Side-chain variants of a minibinder against a ChrB C-terminal domain-containing protein

The target is a bacterial ChrB C-terminal domain-containing protein.

Target sequence: MKWITRERPKIDRIACPWLIARFIDDAAEFLYVPGADVLRLADETGAVPYDVPGVELGHHGERCSFDAFLDKYRLNDPALLELAAIVRGADTGRLDLTPEATGLYAISIGLSTNFADDHEQLRHGMVMYDALYAWCQREARA

Starting binder sequence: GLSPKERAEAAAKTRAAIALMERQLAKLKRGFERQLAKVEKGRVKTPASNLTDEDKEDHNDHTGKAKNHIEEMKKYLAELEQ

Here is the predicted structure of the unmutated complex.
């Protein structure tokens, strides 16, 4: 399935592709396009839009797009719930929400700064979120 | 409801969180301003360090959300200390 969002990802637009690829759609294809083009290209290509204003898989109140994915696909893994708090804190400017949120924000901005190619950034982001998920699995088992 | 001891503890934690958030927000704003100045002076070392309109919009959105969160924590603190 094709998944589409706006270019120059930072946090949610990397975390959500990781979640999709690992838990929702193992044949996922990710598209990054100019923000003004997301909804039009979603309609033209059949891609599912996320993390843009006005879509189901976007921000709602204090919750980020990652939270919307967990709700829609009924993903209630305790480690994913812990990861969601970290992502929410970093993405919504609530750096006090968890101890890891500031670190995730800093590394996420650094990756975006180092990689102008969004798919290259995503490749590195996949490793980062695999590691952060493994960290959360240790906490959930405790 | 919170007991007087619990209210005092929540107030102390909320004050500490506000201070942390204000320091982090100031750091983010200074860091972005410095990066923007480097880009405008042509002093960035890699093309990936350029700041696009999307990067600027993301920064403004993120710092705006952080500011709103700080204001919400300040309202909560005022309620705890009544």
């Amino acid at each position: 399935m094709k998944w589409i969002t706006r270019e120059r990802p930072k946090i949610d637009r990397i975390a959500c592709p990781w979640l999709i690829a690992r838990f929702i759609d193992d044949a996922a294809e990710f598209l990054y396009v100019p923000g003004a083009d997301v909804l039009r290209l979603a309609d033209e290509t059949g891609a599912v839009p996320y993390d843009v204003p006005g879509v189901e898989l976007g921000h709602h109140g204090e919750r980020c797009s990652f939270d919307a994915f967990l709700d829609k696909y009924r993903l209630n893994d305790p480690a994913l719930l812990e990861l969601a708090a970290i992502v929410r804190g970093a993405d919504t400017g609530r750096l006090d929400l968890t101890p890891e949120a500031t670190g995730l924000y800093a590394i996420s901005i650094g990756l975006s700064t180092n990689f102008a190619d969004d798919h290259e950034q995503l490749r590195h982001g996949m490793v980062m979120y695999d590691a952060l998920y493994a960290w959360c699995q240790r906490e959930a088992r405790a | 409801g919170l007991s007087p001891k619990e209210r005092a503890e929540a107030a102390a934690k909320t004050r500490a969180a506000i201070a942390l958030m204000e320091r982090q927000l100031a750091k983010l704003k200074r860091g972005f301003e410095r990066q923007l100045a480097k880009v405008e002076k042509g002093r960035v070392k890699t093309p990936a360090s350029n700041l696009t309109d999307e990067d600027k919009e993301d920064h403004n959105d993120h710092t705006g959300k952080a500011k709103n969160h700080i204001e919400e924590m300040k309202k909560y603190l005022a309620e705890l200390e009544q």

All structures and changes in binding described here come from computation, not from measurement.

Leu20Phe, in the binder's first helix, is predicted to stabilize the complex greatly relative to the starting design. Leu20 has no consistent contact with the target, whereas Phe20 lies against target Leu95, Asp96 and Thr102, and binder His62 gains a contact with target Gly93. The larger ring probably reaches a surface that leucine cannot. This variant becomes the reference, the design on which further edits are made and judged.

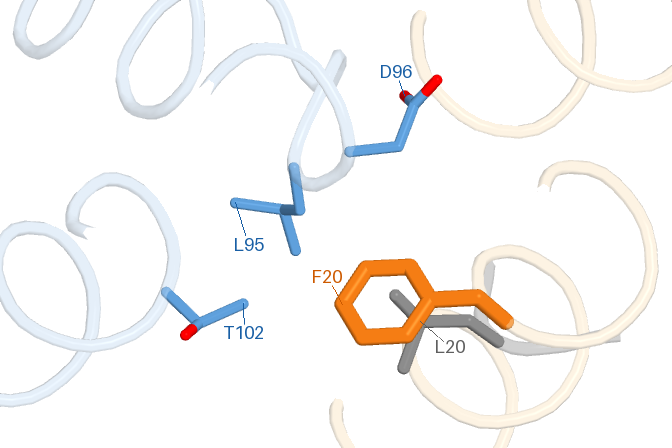
Leu20Phe with target Leu95, Asp96 and Thr102, showing the old side chain in gray, the new one in orange and target residues in blue. Only one of the repeated predictions is pictured each time, with dashes for its possible hydrogen bonds; only those that persist from model to model count as bonds in the text.

Gln35Glu with Lys65Glu is computed to be highly unfavorable. In the reference, Gln35 grazes target Thr113 and Lys65 rests on target Thr92. The variant cannot be placed reliably on the target, so the loss cannot be traced to a contact or to either edit.

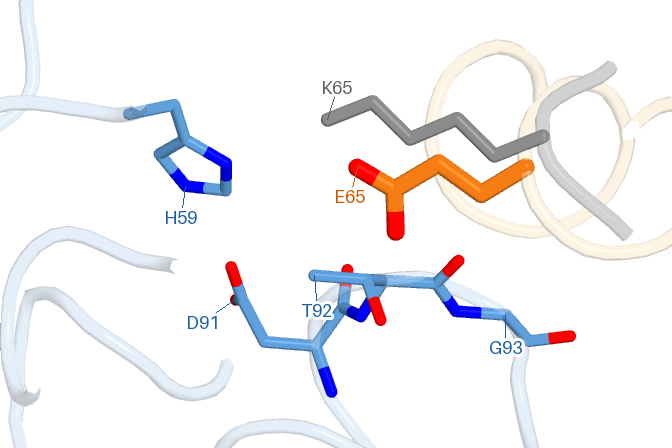
Lys65Glu, overlaid on the reference pose, with target His59, Asp91, Thr92 and Gly93.

With Glu54Arg, in the second helix, predicted binding is reduced. Glu54 forms a salt bridge with target Arg6 and a hydrogen bond to the backbone of target Gly35. Arginine still touches target Arg8 but loses both bonds and brings a positive charge close to Arg6, which probably repels it.

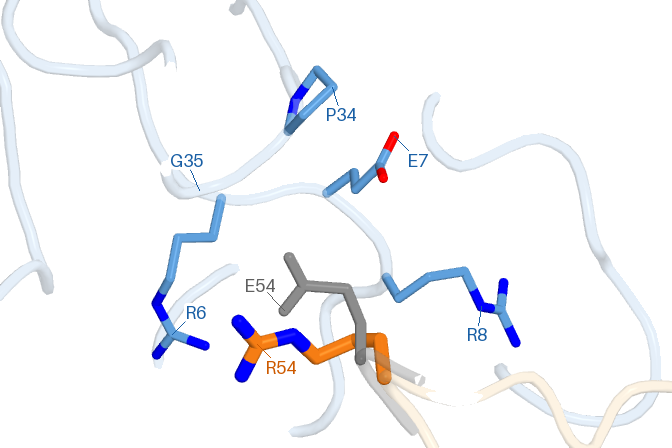
Glu54Arg with target Arg6, Glu7, Arg8 and Gly35.

His62Phe leaves predicted binding essentially unchanged. This second-helix histidine hydrogen-bonds to the backbone of target Ala90 and touches target Gly93 and Tyr105. Phenylalanine gives up the bond but adds packing against target Asp91 and Leu95, perhaps an even trade. The reference keeps histidine.

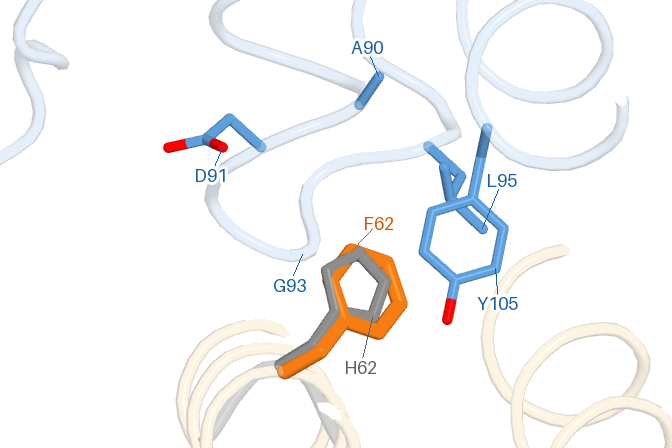
His62Phe among target Ala90, Asp91, Gly93, Leu95 and Tyr105.

The Glu54Lys variant is expected to be a much weaker binder. Like arginine, lysine sets a positive charge beside target Arg6, and it retains none of the glutamate's bonds or packing. Binder Asp58 also loses its salt bridge to Arg6, and binder Phe20 its contact with target Thr102. Both charge reversals suggest that this basic patch prefers an acidic partner.

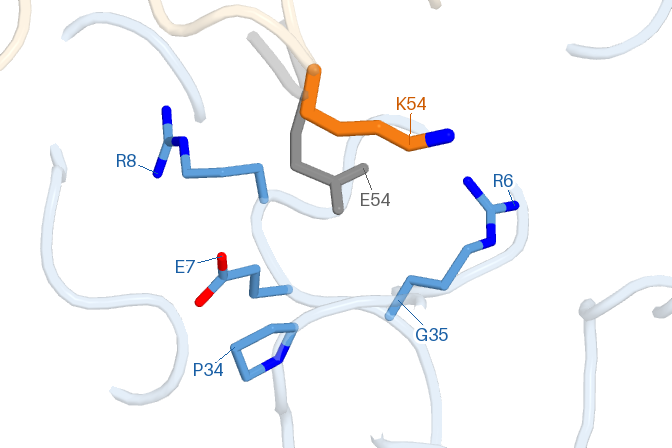
Glu54Lys with target Arg6, Glu7, Arg8 and Gly35.

Ala66Met, in the second helix, is computed to be about neutral and is not kept. Both side chains rest on target Gly93, so the flexible methionine appears to fit without finding a new partner.

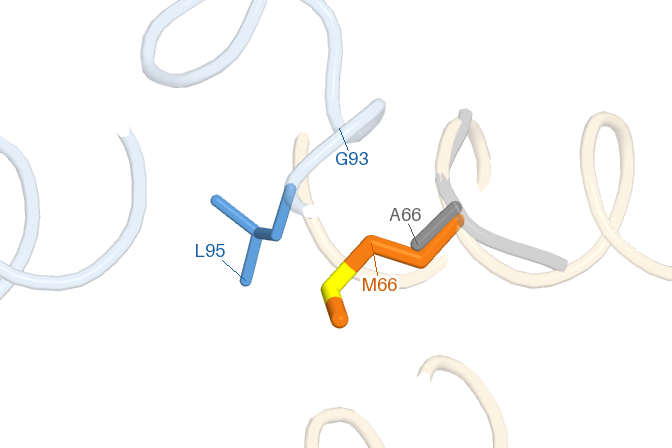
Ala66Met beside target Gly93 and Leu95.

Combining Leu28Met with Ala66Lys is predicted to destabilize the complex severely. Leu28, in the first helix, normally meets target Tyr105, and Ala66 meets target Gly93, but the variant yields no dependable bound structure. Burying a charge near Gly93 could be costly, although the effects of the two edits cannot be separated.

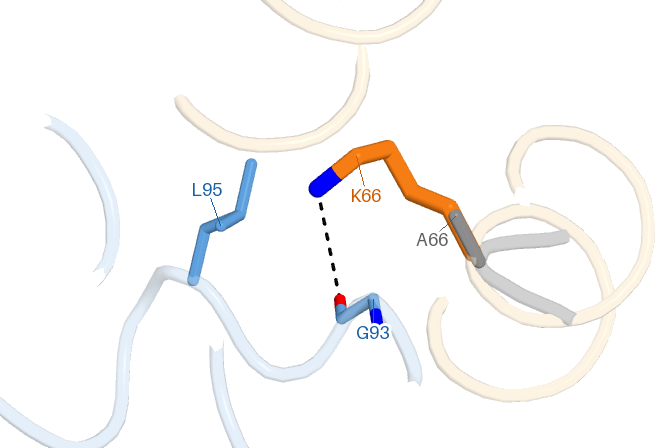
Ala66Lys beside target Gly93 and Leu95.

Thr46Ile together with His69Tyr sharply reduces predicted binding. In the binder's loop, Thr46 only brushes target Thr113 and Asn114, while Ile46 settles against Asn114. In the second helix, Tyr69 preserves the histidine's packing with target Arg94 and Asp96 and its hydrogen bond to Asp96. These contacts do not explain the loss.

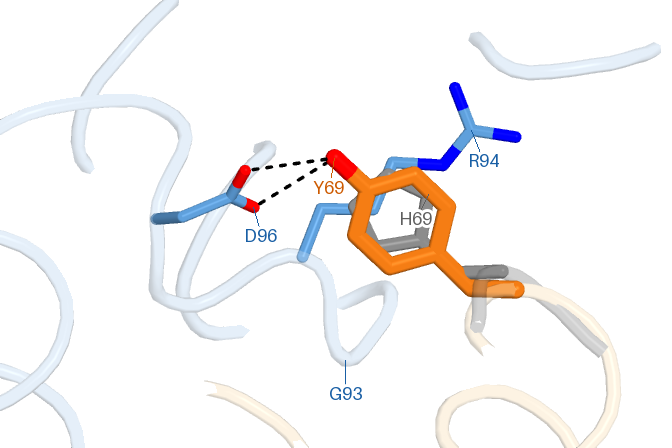
His69Tyr with target Gly93, Arg94 and Asp96.

Ala66Gln is computed to be unfavorable. Glutamine still touches target Gly93, but binder His62 loses its own contact there, and binder Phe20 parts from target Thr102. Since the similarly sized methionine is tolerated, polarity is a likelier cause than length.

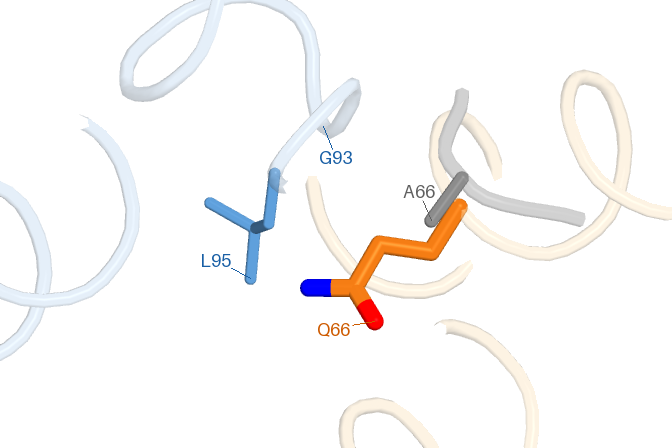
Ala66Gln beside target Gly93 and Leu95.

The variant carrying Met21Phe and Ala66Phe is expected to be a far weaker binder. In the first helix, Phe21 keeps the methionine's contacts with target Leu95 and Asp96, while Phe66 extends beyond target Gly93 to Leu95 and Tyr105. Binder His62 trades its hydrogen bond to target Ala90 for one to Tyr105, and binder Lys65 gains one to the backbone of target Asp91. However, binder Phe20 and Leu28 lose target Asp96 and Tyr105, respectively, suggesting that the added bulk displaces existing packing.

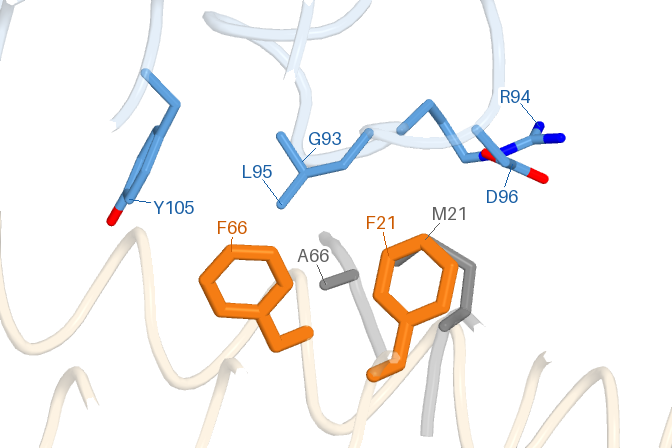
Met21Phe and Ala66Phe with target Gly93, Arg94, Leu95, Asp96 and Tyr105.

Ala17Leu, in the first helix, is predicted to destabilize the complex. Either residue makes only marginal contact with target Asp96, so the interface offers no clear explanation.

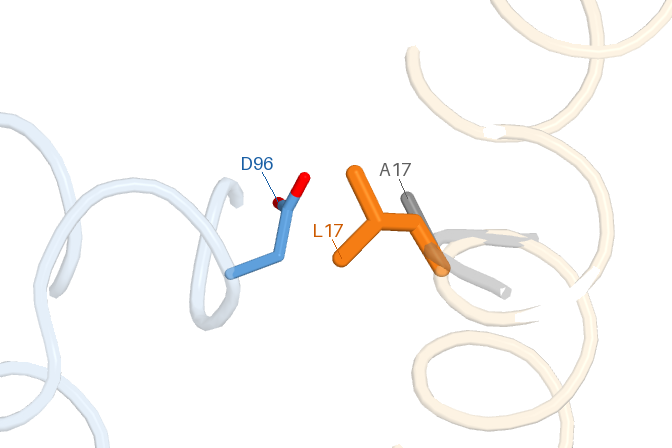
Ala17Leu near target Asp96.

Predicted binding is greatly reduced by Phe20Ala. The ring's contacts with target Leu95, Asp96 and Thr102 disappear, as does that of binder His62 with target Gly93. Alanine thus resembles the original leucine, supporting the inference that this position needs the reach of a large side chain.

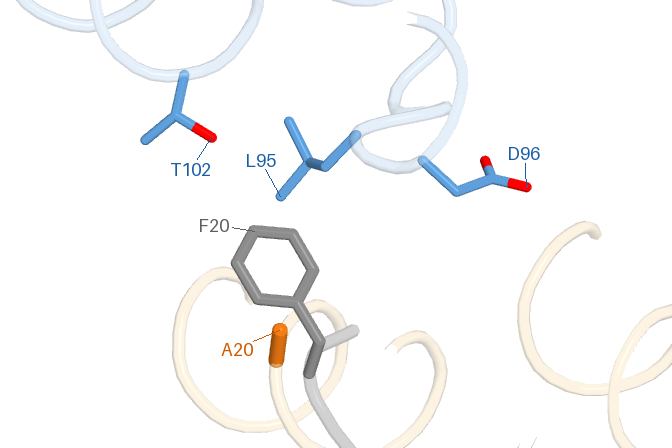
Phe20Ala with target Leu95, Asp96 and Thr102.

Met21Phe alone is computed to be strongly unfavorable. Methionine fits against target Leu95 and Asp96, whereas the variant has no trustworthy binding pose. A rigid ring may fit poorly where a flexible chain can adapt. This edit could by itself account for the loss seen when it is paired with Ala66Phe.

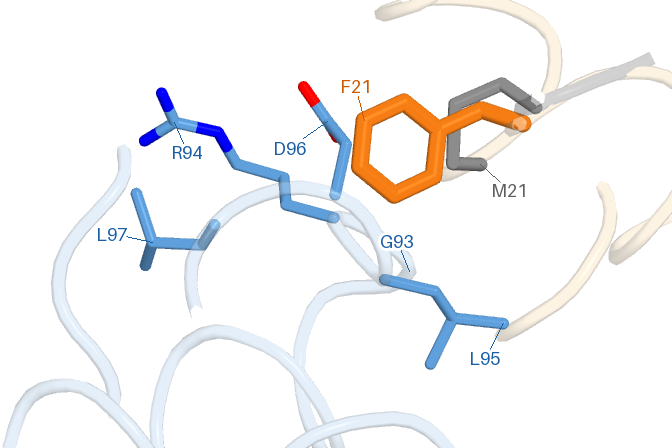
Met21Phe, overlaid on the reference pose, with target residues Gly93 to Leu97.

Leu28Ile with Ser49Gln improves predicted binding. Isoleucine lies against target Tyr105 as leucine does, and loop residue 49 remains at the edge of target Thr113. The contacts reveal neither the cause of the gain nor which edit supplies it. Both edits join Phe20 in the new reference.

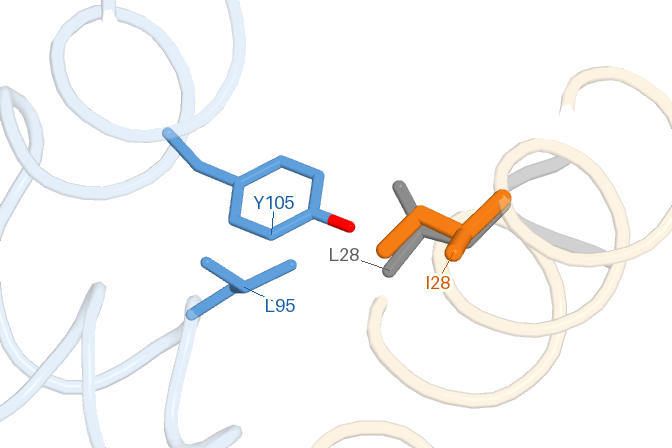
Leu28Ile with target Leu95 and Tyr105.

His62Glu and Lys65Thr together are predicted to destabilize the complex. Glu62 touches and hydrogen-bonds to target Tyr105 but loses target Ala90 and Gly93. Thr65 stays on target Thr92 but lacks the hydrogen bond that Lys65 makes to target His59 in this reference. Binder Gln24 and Asp58 also lose packing with target Thr102 and Lys10, respectively, while binder Met21 gains target Arg94. The losses may outweigh the gains, but neither edit is isolated.

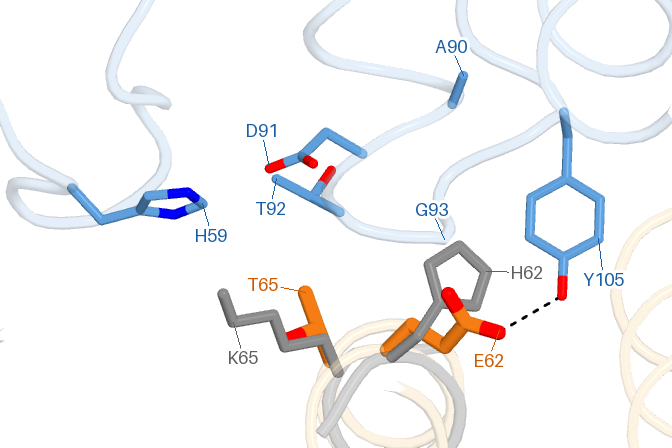
His62Glu and Lys65Thr with target His59, Ala90, Thr92, Gly93 and Tyr105.

With His69Tyr alone, predicted binding is about unchanged, and histidine stays. Either ring lies against target Arg94 and Asp96 and hydrogen-bonds to Asp96. This points to Thr46Ile as the source of the earlier paired loss, although the reference has changed in between.

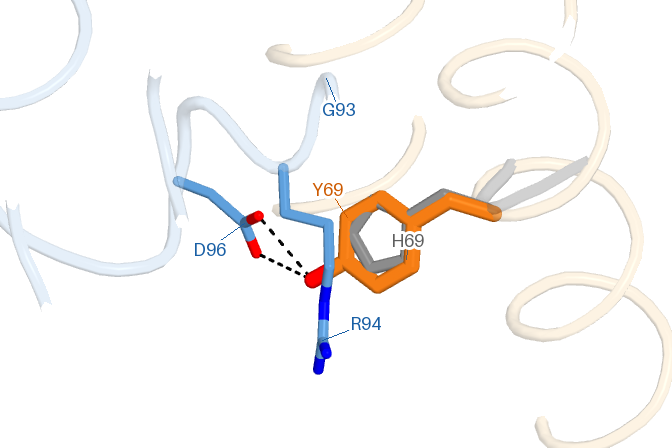
His69Tyr beside target Gly93, Arg94 and Asp96.

Lys65Glu alone is computed to be roughly neutral and is not carried forward. Glutamate keeps the contact with target Thr92 and drops the hydrogen bond to target His59, which therefore seems dispensable. Gln35Glu becomes the likelier cause of the loss in their pairing, again allowing for the different reference.

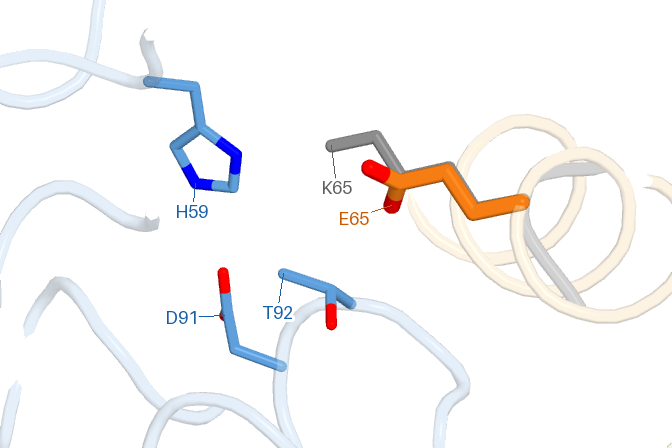
Lys65Glu with target His59, Asp91 and Thr92.

Glu57Tyr, in the second helix, is expected to give a stronger binder. Glu57 has no lasting target contact, whereas tyrosine lies against target Arg6, plausibly because an aromatic ring suits arginine's flat guanidinium group. The backbone of binder Ala48 gains a hydrogen bond to target Arg8. Binder His62 leaves target Ala90 and Gly93 to touch target Lys10 and hydrogen-bond to target Tyr105. This variant becomes the reference.

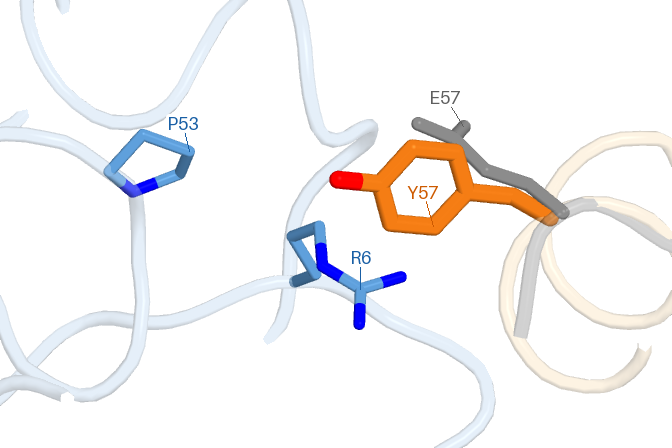
Glu57Tyr with target Arg6 and Pro53.

Gln24Glu, in the first helix, makes little difference to predicted binding and is not adopted. Glutamate keeps the contact with target Thr102 but not that with target Leu95. Binder His62 returns to its previous partners and binder Ala48 loses its bond to target Arg8, suggesting that neither arrangement is much preferred.

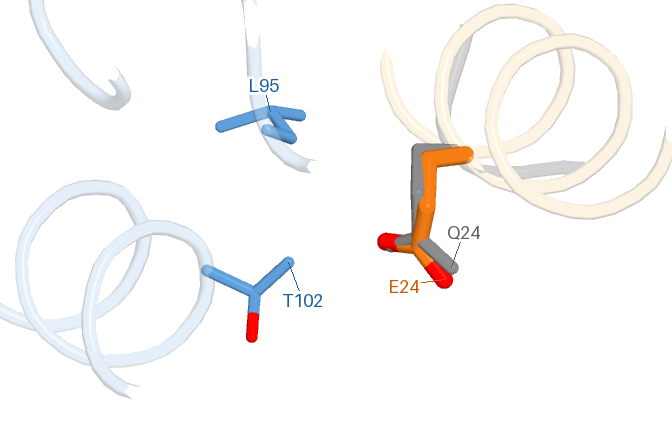
Gln24Glu with target Leu95 and Thr102.

The best design overall carries Leu20Phe, Leu28Ile, Ser49Gln and Glu57Tyr. Its interface is modelled with confidence, and its predicted binding is greatly improved over the start.

Final binder sequence: GLSPKERAEAAAKTRAAIAFMERQLAKIKRGFERQLAKVEKGRVKTPAQNLTDEDKYDHNDHTGKAKNHIEEMKKYLAELEQ

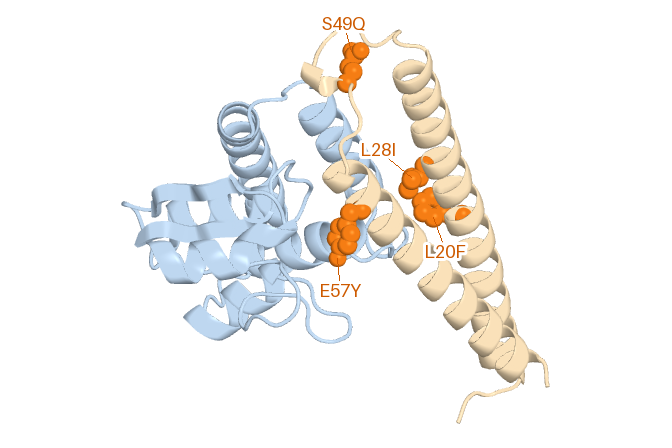
The final complex, with the target in pale blue, the binder in pale orange and side chains that differ from the start as orange spheres.

Against this target, the predictions favor hydrophobic packing from the binder's first helix: a large aromatic ring at position 20 and a flexible methionine at 21 over target Leu95 and Asp96, and a branched aliphatic residue at 28 against target Tyr105. On the second helix, they favor an acid at 54 and tyrosine at 57, both beside target Arg6. Binder Asp55 and Asp58, which are never varied, extend the salt bridges to target Arg8, Lys10 and Arg13. Elsewhere on the binder, position 62 accepts histidine or phenylalanine, 69 histidine or tyrosine, and 66 alanine or methionine, while 24 and 65 tolerate glutamate.

The predictions disfavor a positive charge at binder position 54, a smaller side chain at 20, phenylalanine at 21, leucine at 17 and glutamine at 66. Glutamate at 35, isoleucine at 46 and lysine at 66 are also suspect, though the evidence against them comes only from paired edits.